# Nanobody substitutions against a Morganellaceae MsgA family virulence protein

Target sequence: MVTIKVRFAGSMKGKLPMGTFDALRNEITKKLSPKYPDLNIDINWGPNADVSISGLGKNEKKTYIEETLEEIWNDGEWMPEMKETEEVEYFDK

Starting nanobody: DVQLVESGGGVVQPGGSLRLSCVASGYTSDLLLVGWYRQAPGKEREKVAHILGSDSIFYADSAKGRFTISRDESKNTVYLQMNSLRPEDTAAYYCRALGGAFRFEYWGQGTLVTVSS

The site on this MsgA family protein combined a nonpolar surface (Phe8, Met12, Val51, Leu69, Trp73) with acidic residues (Asp50, Glu66, Glu70, Asp75). In the starting design, the nanobody's CDR1 lay against target Ser11, Met12 and the Ala49 to Val51 stretch. CDR2 hydrogen-bonded to Asp50 and Glu66, while CDR3 reached Phe8, Met12, Glu70, Trp73 and Gly76. Residues are numbered sequentially along each chain, without an antibody numbering scheme.

All structures and binding effects here are model predictions, and experiments might show something different.

## Step 1: S56K

Predicted binding was weaker with S56K in CDR2. The binder's Ser56 had hydrogen-bonded to target Glu66. Lysine might seem a natural partner for a glutamate, but the variant could not be placed reliably on the target, so its contacts offered no explanation. The starting design remained the running best.

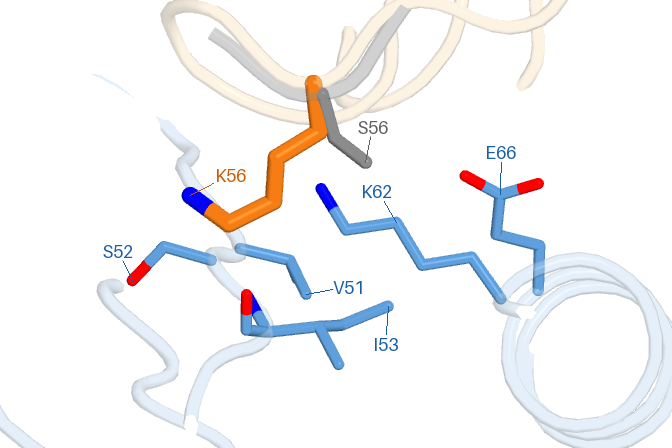
S56K laid onto the earlier design's pose near target Val51, Lys62 and Glu66, with the old side chain gray, the new one orange and target residues blue. Each close-up shows one of several predicted models, with close polar atoms joined by dashes; the text counts only contacts that most of the models share.

## Step 2: G100A

The modelled interface improved greatly with G100A in CDR3. Alanine kept the glycine's backbone hydrogen bond to target Trp73 and added contact with Phe8. Its methyl group probably filled a small nonpolar space and may also have steadied the loop. Elsewhere, the binder's Ala101 reached target Leu16, Phe102 reached Lys15, and Ser29 hydrogen-bonded to Ser11. This design became the running best.

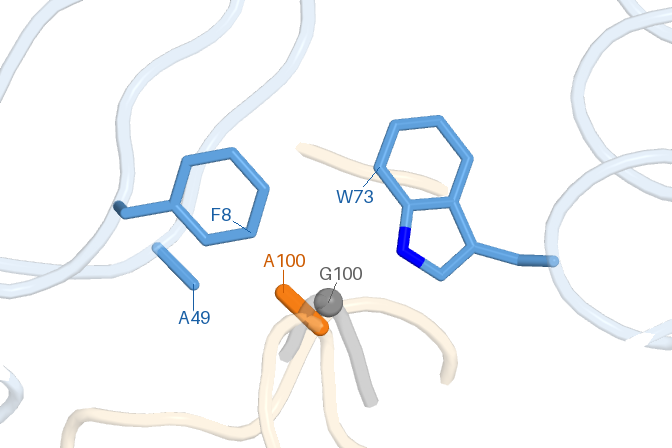
G100A with target Phe8, Ala49 and Trp73.

## Step 3: S29N+D30E

The CDR1 pair S29N+D30E was computed to be favorable. Asn29 preserved the serine's hydrogen bonds to target Ser11 and the Ala49 backbone, and its larger side chain also met Asn48. Glu30, like the aspartate before it, only grazed the target. The binder's Leu52 gained contact with target Leu69, while Ala101 lost Met12 and Phe102 lost Lys15. Neither substitution could be credited separately, and both were carried forward in the new running best.

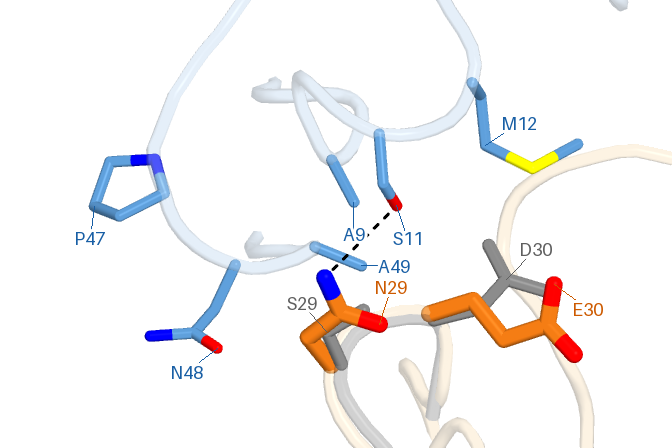
S29N+D30E with target Ala9, Ser11, Met12, Asn48 and Ala49.

## Step 4: A101Y

A101Y was expected to make a much weaker binder. Ala101 in CDR3 had rested against target Phe8, and with tyrosine there the complex had no dependable modelled arrangement. The ring may have been too bulky for that spot, although no contacts were available to confirm this. Alanine stayed.

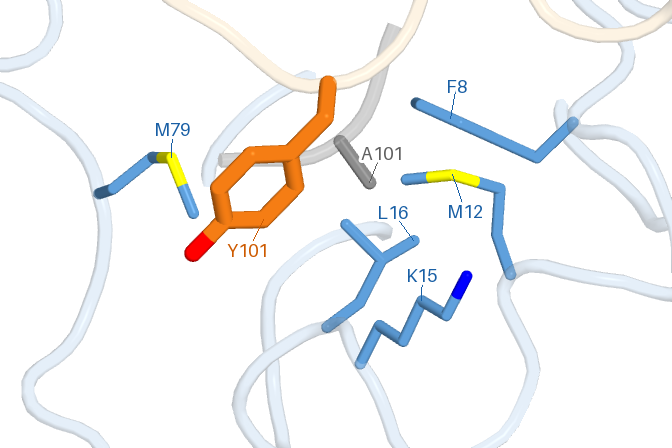
A101Y near target Phe8, Met12, Lys15 and Leu16.

## Step 5: R103G

Predicted binding was much weaker after R103G, which was not kept. Arg103 in CDR3 had hydrogen-bonded to the backbone of target Asp75 and lain against Gly76. Glycine instead formed a backbone hydrogen bond with Trp73, and the binder shifted, gaining contacts at Glu70 but pulling its Leu52 away from Val51 and Leu69. The long, positive arginine probably anchored this edge of an acidic site.

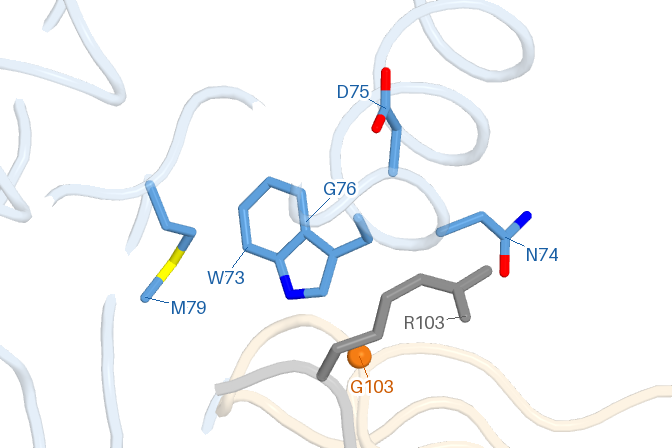
R103G with target Trp73, Asp75 and Gly76.

## Step 6: L31I+R103G

The modelled interface deteriorated sharply with L31I+R103G, and the pair was dropped. CDR1 position 31 only brushed target Ala49 with either side chain. Gly103 made no lasting contact, and the neighboring Ala101 and Phe102 came away from target Phe8 and Met12, respectively. Given step 5, removing the arginine was probably enough to explain the result.

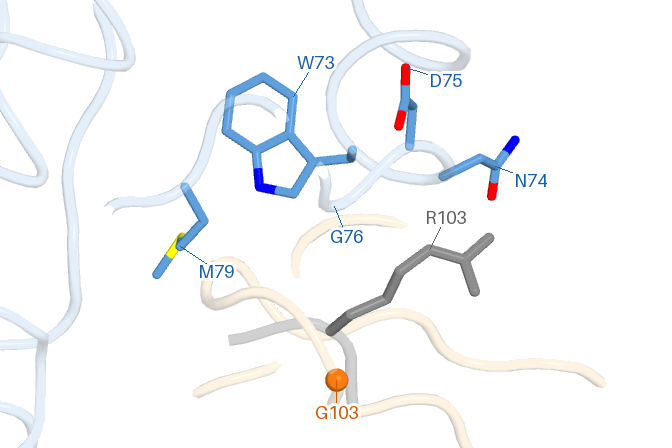
The R103G substitution of this pair, with target Trp73, Asp75 and Gly76.

## Step 7: A101Y+R103G

Combining A101Y+R103G was computed to be highly unfavorable. Tyr101 lay against target Lys15 instead of Phe8, consistent with a ring that could not fit where alanine had sat. Gly103 again exchanged the arginine's contacts for a backbone bond to Trp73. Each substitution had fared badly alone, and neither rescued the other, so the running best stood.

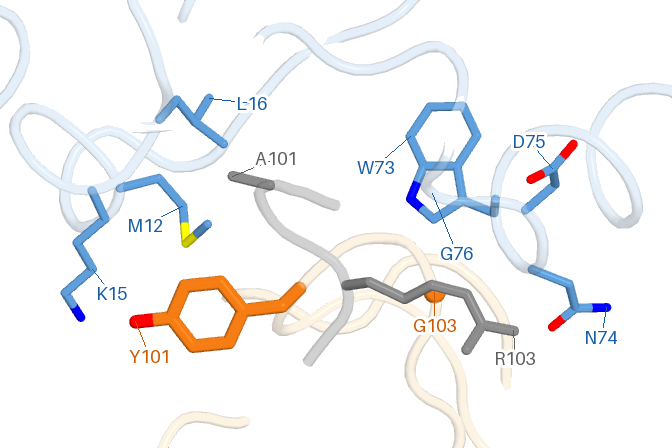
A101Y+R103G with target Met12, Lys15, Trp73 and Asp75.

## Step 8: L52F

L52F in CDR2 gave weaker predicted binding and was set aside. Leu52 had nestled against target Val51 and Leu69. Phenylalanine kept Leu69 but left Val51 for Glu70 and Trp73, while the binder's Leu32 lost Ala49. Both side chains are hydrophobic, so the branched leucine probably matched the shape of this patch better than a flat ring did.

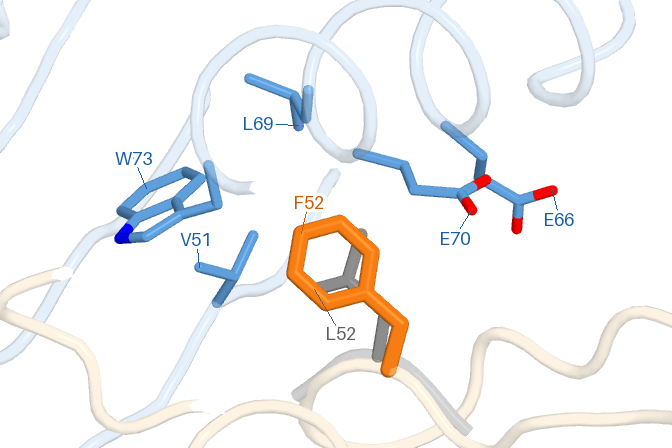
L52F with target Val51, Leu69, Glu70 and Trp73.

## Step 9: L31I

On its own, L31I left predicted binding essentially unchanged. Both isomers made only glancing contact with target Ala49, so the different branching apparently mattered little. This supported R103G as the main cause of the decline in step 6. The running best kept Leu31.

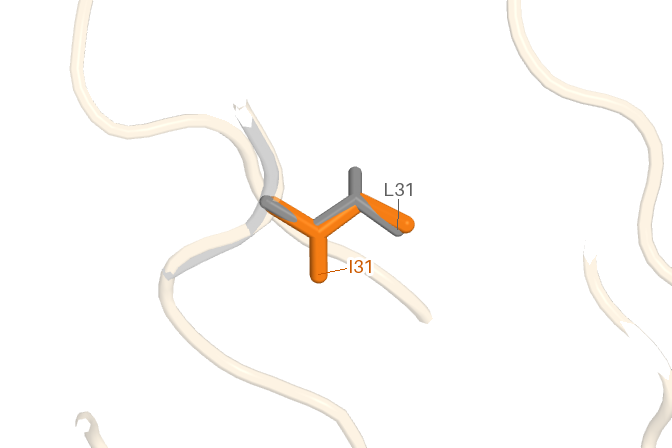
L31I, with no target residue close enough to be drawn.

## Step 10: R103G+F104V

The R103G+F104V variant was expected to be a far weaker binder and was not adopted. Neither phenylalanine nor valine at CDR3 position 104 held a contact with the target, and Gly103 again bonded to the Trp73 backbone. The binder's Glu30 gained a salt bridge to target Lys15, but CDR2 lost packing against Glu66, Leu69 and Glu70. The missing arginine could account for the outcome, leaving the valine's effect unknown.

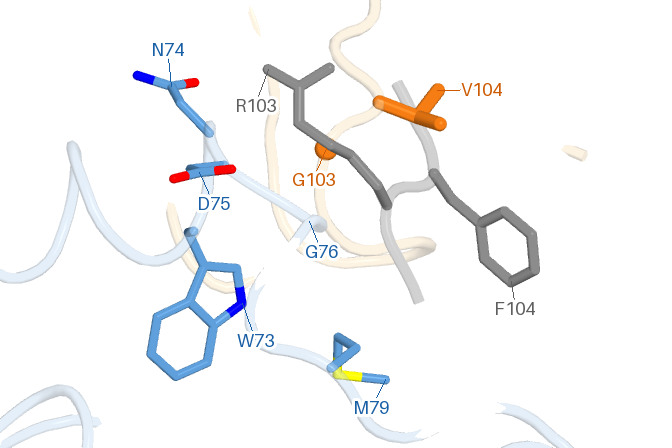
R103G+F104V with target Trp73, Asp75 and Gly76.

## Step 11: E30Q

With E30Q, the modelled interface deteriorated markedly. Glu30 had only skimmed target Ala9, Met12 and Ala49, whereas glutamine settled against Met12. Meanwhile, the binder's Phe102 lost Met12, Ala101 lost Phe8 and Leu52 lost Leu69. The neutral amide may have displaced better nonpolar contacts, or the negative charge may have helped near target Lys15, though the running best showed no salt bridge there. Glu30 was retained.

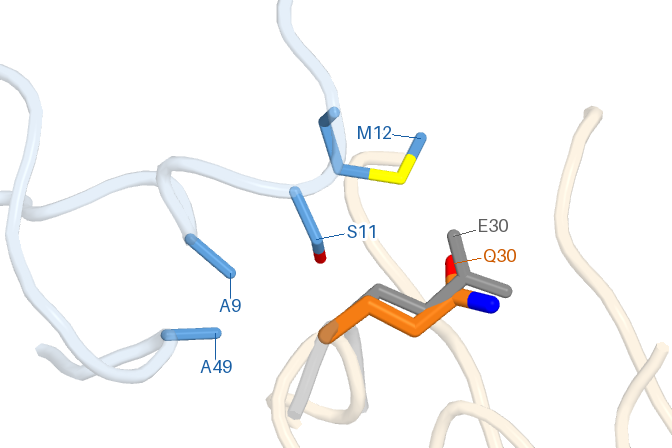
E30Q with target Ala9, Ser11, Met12 and Ala49.

## Step 12: N29S+G99S

N29S+G99S was computed to be roughly neutral, and the running best did not change. Back at position 29, serine kept the contact with target Asn48 and the backbone bond to Ala49, but lacked the hydrogen bond to Ser11. CDR3 position 99 stayed at the fringe of Trp73. Unless the two effects cancelled, Asn29 was not essential, which hinted that Glu30 had mattered in step 3.

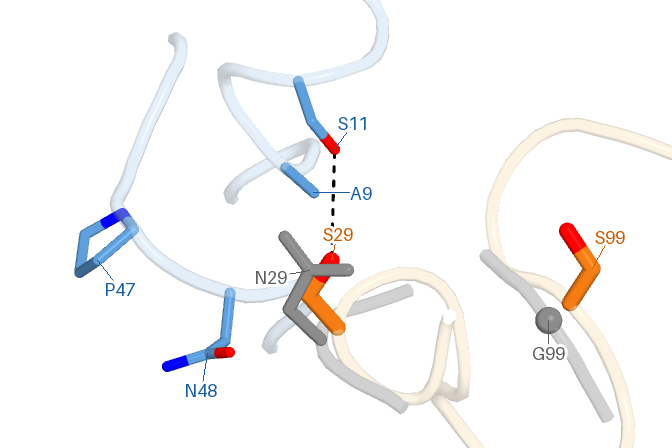
N29S+G99S with target Ala9, Ser11, Pro47 and Asn48.

## Step 13: L52F+F104V

Predicted binding was far weaker for L52F+F104V, so neither substitution was kept. This time Phe52 retained target Val51 and Leu69 and added Glu66, while Val104 reached Phe91 near the target's C-terminus. However, the binder's His50 lost Glu70, Leu98 lost Asn74 and Ala101 lost Phe8. The decline exceeded that of L52F alone, suggesting that the valine added to the cost in this combination.

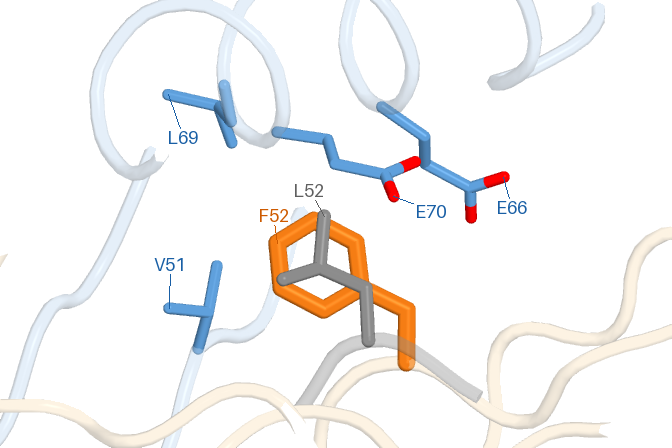
The L52F substitution of this pair, with target Val51, Glu66, Leu69 and Glu70.

## Step 14: S54N+S56L

The CDR2 pair S54N+S56L was computed to be strongly unfavorable. Asn54 still hydrogen-bonded to target Asp50 but lost the serine's backbone bond to Val51. Leu56 touched Val51, Ile53 and Glu66, yet its side chain could not hydrogen-bond to the glutamate. CDR3 also lost contacts with Phe8, Met12 and Leu16. Larger residues may have unseated the loop, though their separate effects were unresolved. Both serines stayed.

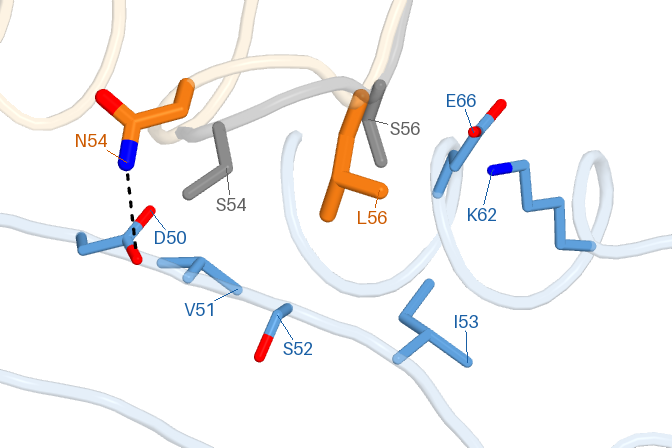
S54N+S56L with target Asp50, Val51, Ile53 and Glu66.

## Step 15: S56K

Made this time on the step 3 design, S56K gave much weaker predicted binding and was again discarded. Lys56 lay along target Ile53 and Glu66, losing the serine's hydrogen bond without forming a salt bridge. New contacts from the binder's Phe58 to Glu66 and Glu67 did not compensate. Together with steps 1 and 14, this suggested that a short hydroxyl side chain suited Glu66 better than a longer one.

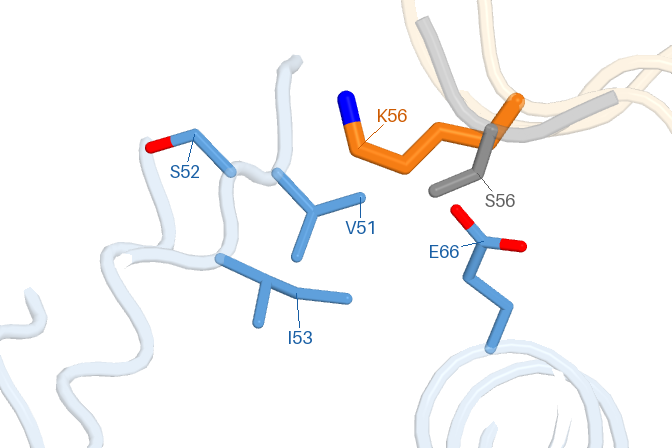
S56K with target Val51, Ser52, Ile53 and Glu66.

## Step 16: H50G+A101V

H50G+A101V was expected to yield a much weaker binder, leaving the running best in place. Glycine removed the contact between CDR2's His50 and target Glu70. Val101 sat against Trp78 and Met79 instead of Phe8, and the adjacent Phe102 lost Met12 and Leu16. Even valine may have been too large at position 101, but the loss of the histidine could also have been responsible.

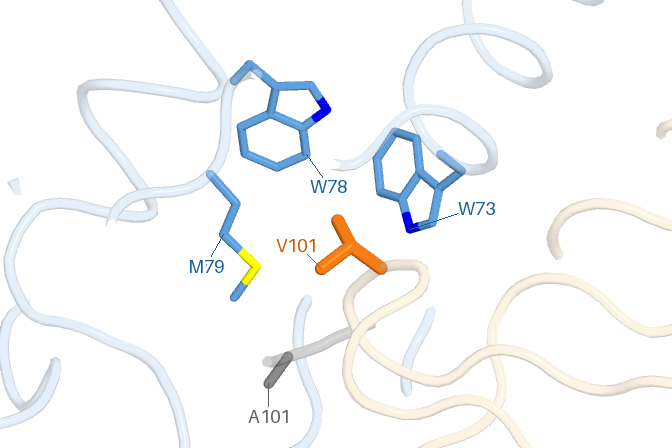
The A101V substitution of this pair, with the old binder laid onto the new pose near target Trp73, Trp78 and Met79.

## Step 17: R96E

The charge reversal R96E made the modelled interface deteriorate severely. Arg96, at the base of CDR3, had hydrogen-bonded to target Asn74, and in the starting design it had formed a salt bridge with Glu70. Glutamate found no stable partner. It probably both fell short of Asn74 and was repelled by the acidic helix, and the arginine was kept.

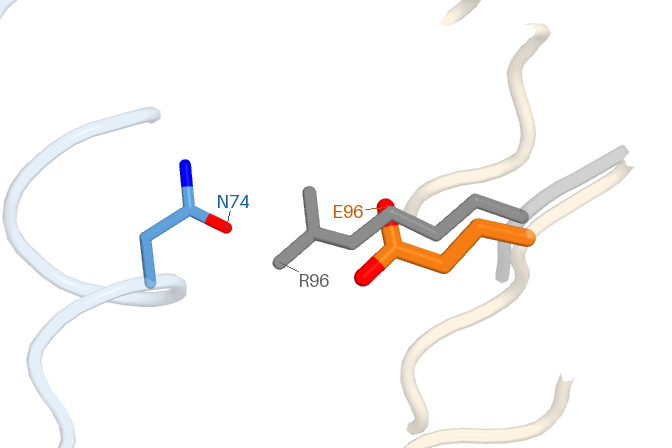
R96E with target Asn74.

## Step 18: D55V+A100E

Predicted binding became much weaker with D55V+A100E, and the pair was rejected. In CDR2, Val55 gave up the aspartate's salt bridge to target Lys62 for a backbone hydrogen bond and broad packing from Val51 to Ile53 and at Glu66 and Leu69. Glu100 kept the Phe8 and Trp73 contacts and reached Ala9 and Ala49. However, the binder's Ser56 lost its bond to Glu66, and Ala101 lost Phe8. The broken salt bridge, a charge placed beside aromatic rings, or both may have outweighed the added contacts.

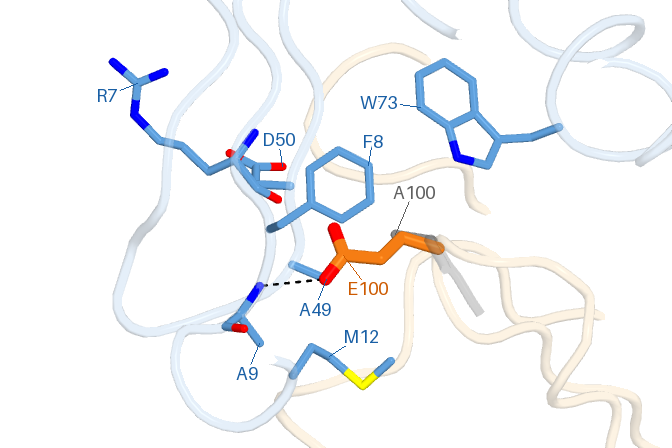
The A100E substitution of this pair, with target Phe8, Ala9, Ala49 and Trp73.

## The final design

The best design overall came from step 3 and carried S29N+D30E+G100A. It was expected to be a much stronger binder than the starting nanobody, and its interface was modelled with confidence.

Final sequence: DVQLVESGGGVVQPGGSLRLSCVASGYTNELLLVGWYRQAPGKEREKVAHILGSDSIFYADSAKGRFTISRDESKNTVYLQMNSLRPEDTAAYYCRALGAAFRFEYWGQGTLVTVSS

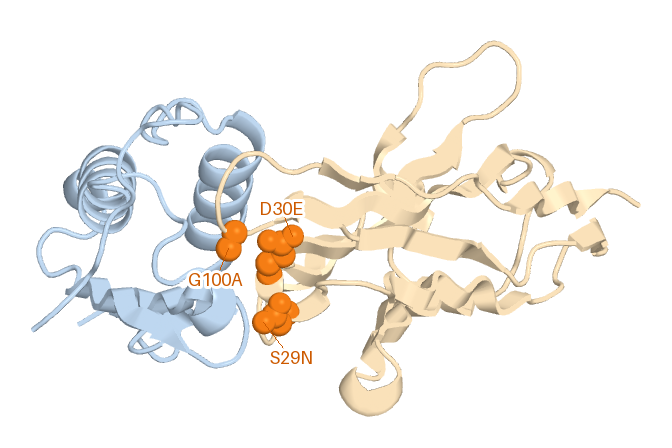
The whole final complex, with the target pale blue, the binder pale orange and the side chains that differ from the start as orange spheres.

## What the target wants from a binder

The predictions favored small nonpolar side chains in CDR3 where it met target Phe8 and Trp73. Alanine at binder position 100 gave the clearest gain, and every variant with a larger residue at 100 or 101 fared worse. Around them, Leu32 and Leu98 covered target Trp73, and Phe102 covered Met12, Leu16 and Pro17. Arginines were favored at 96 and 103, reaching target Asn74 and the Asp75 backbone, while framework Lys47 paired with Glu70.

In CDR2, the models preferred leucine at 52 against target Val51 and Leu69, and serine at 56 for Glu66. His50 against Glu70, Ser54 bonded to Asp50 and Val51, and Asp55 paired with Lys62 also belonged to the best interface, though none was changed alone. In CDR1, glutamate was favored over glutamine at 30, position 29 bonded through its backbone to target Ala49, and positions 29 and 31 appeared to tolerate conservative changes.

The predictions argued against removing either arginine, neutralizing Glu30, or adding bulk at 52, 56 or 101. New contacts often came with weaker predicted binding when the established ones at target Phe8, Met12, Glu66 or Leu69 were lost.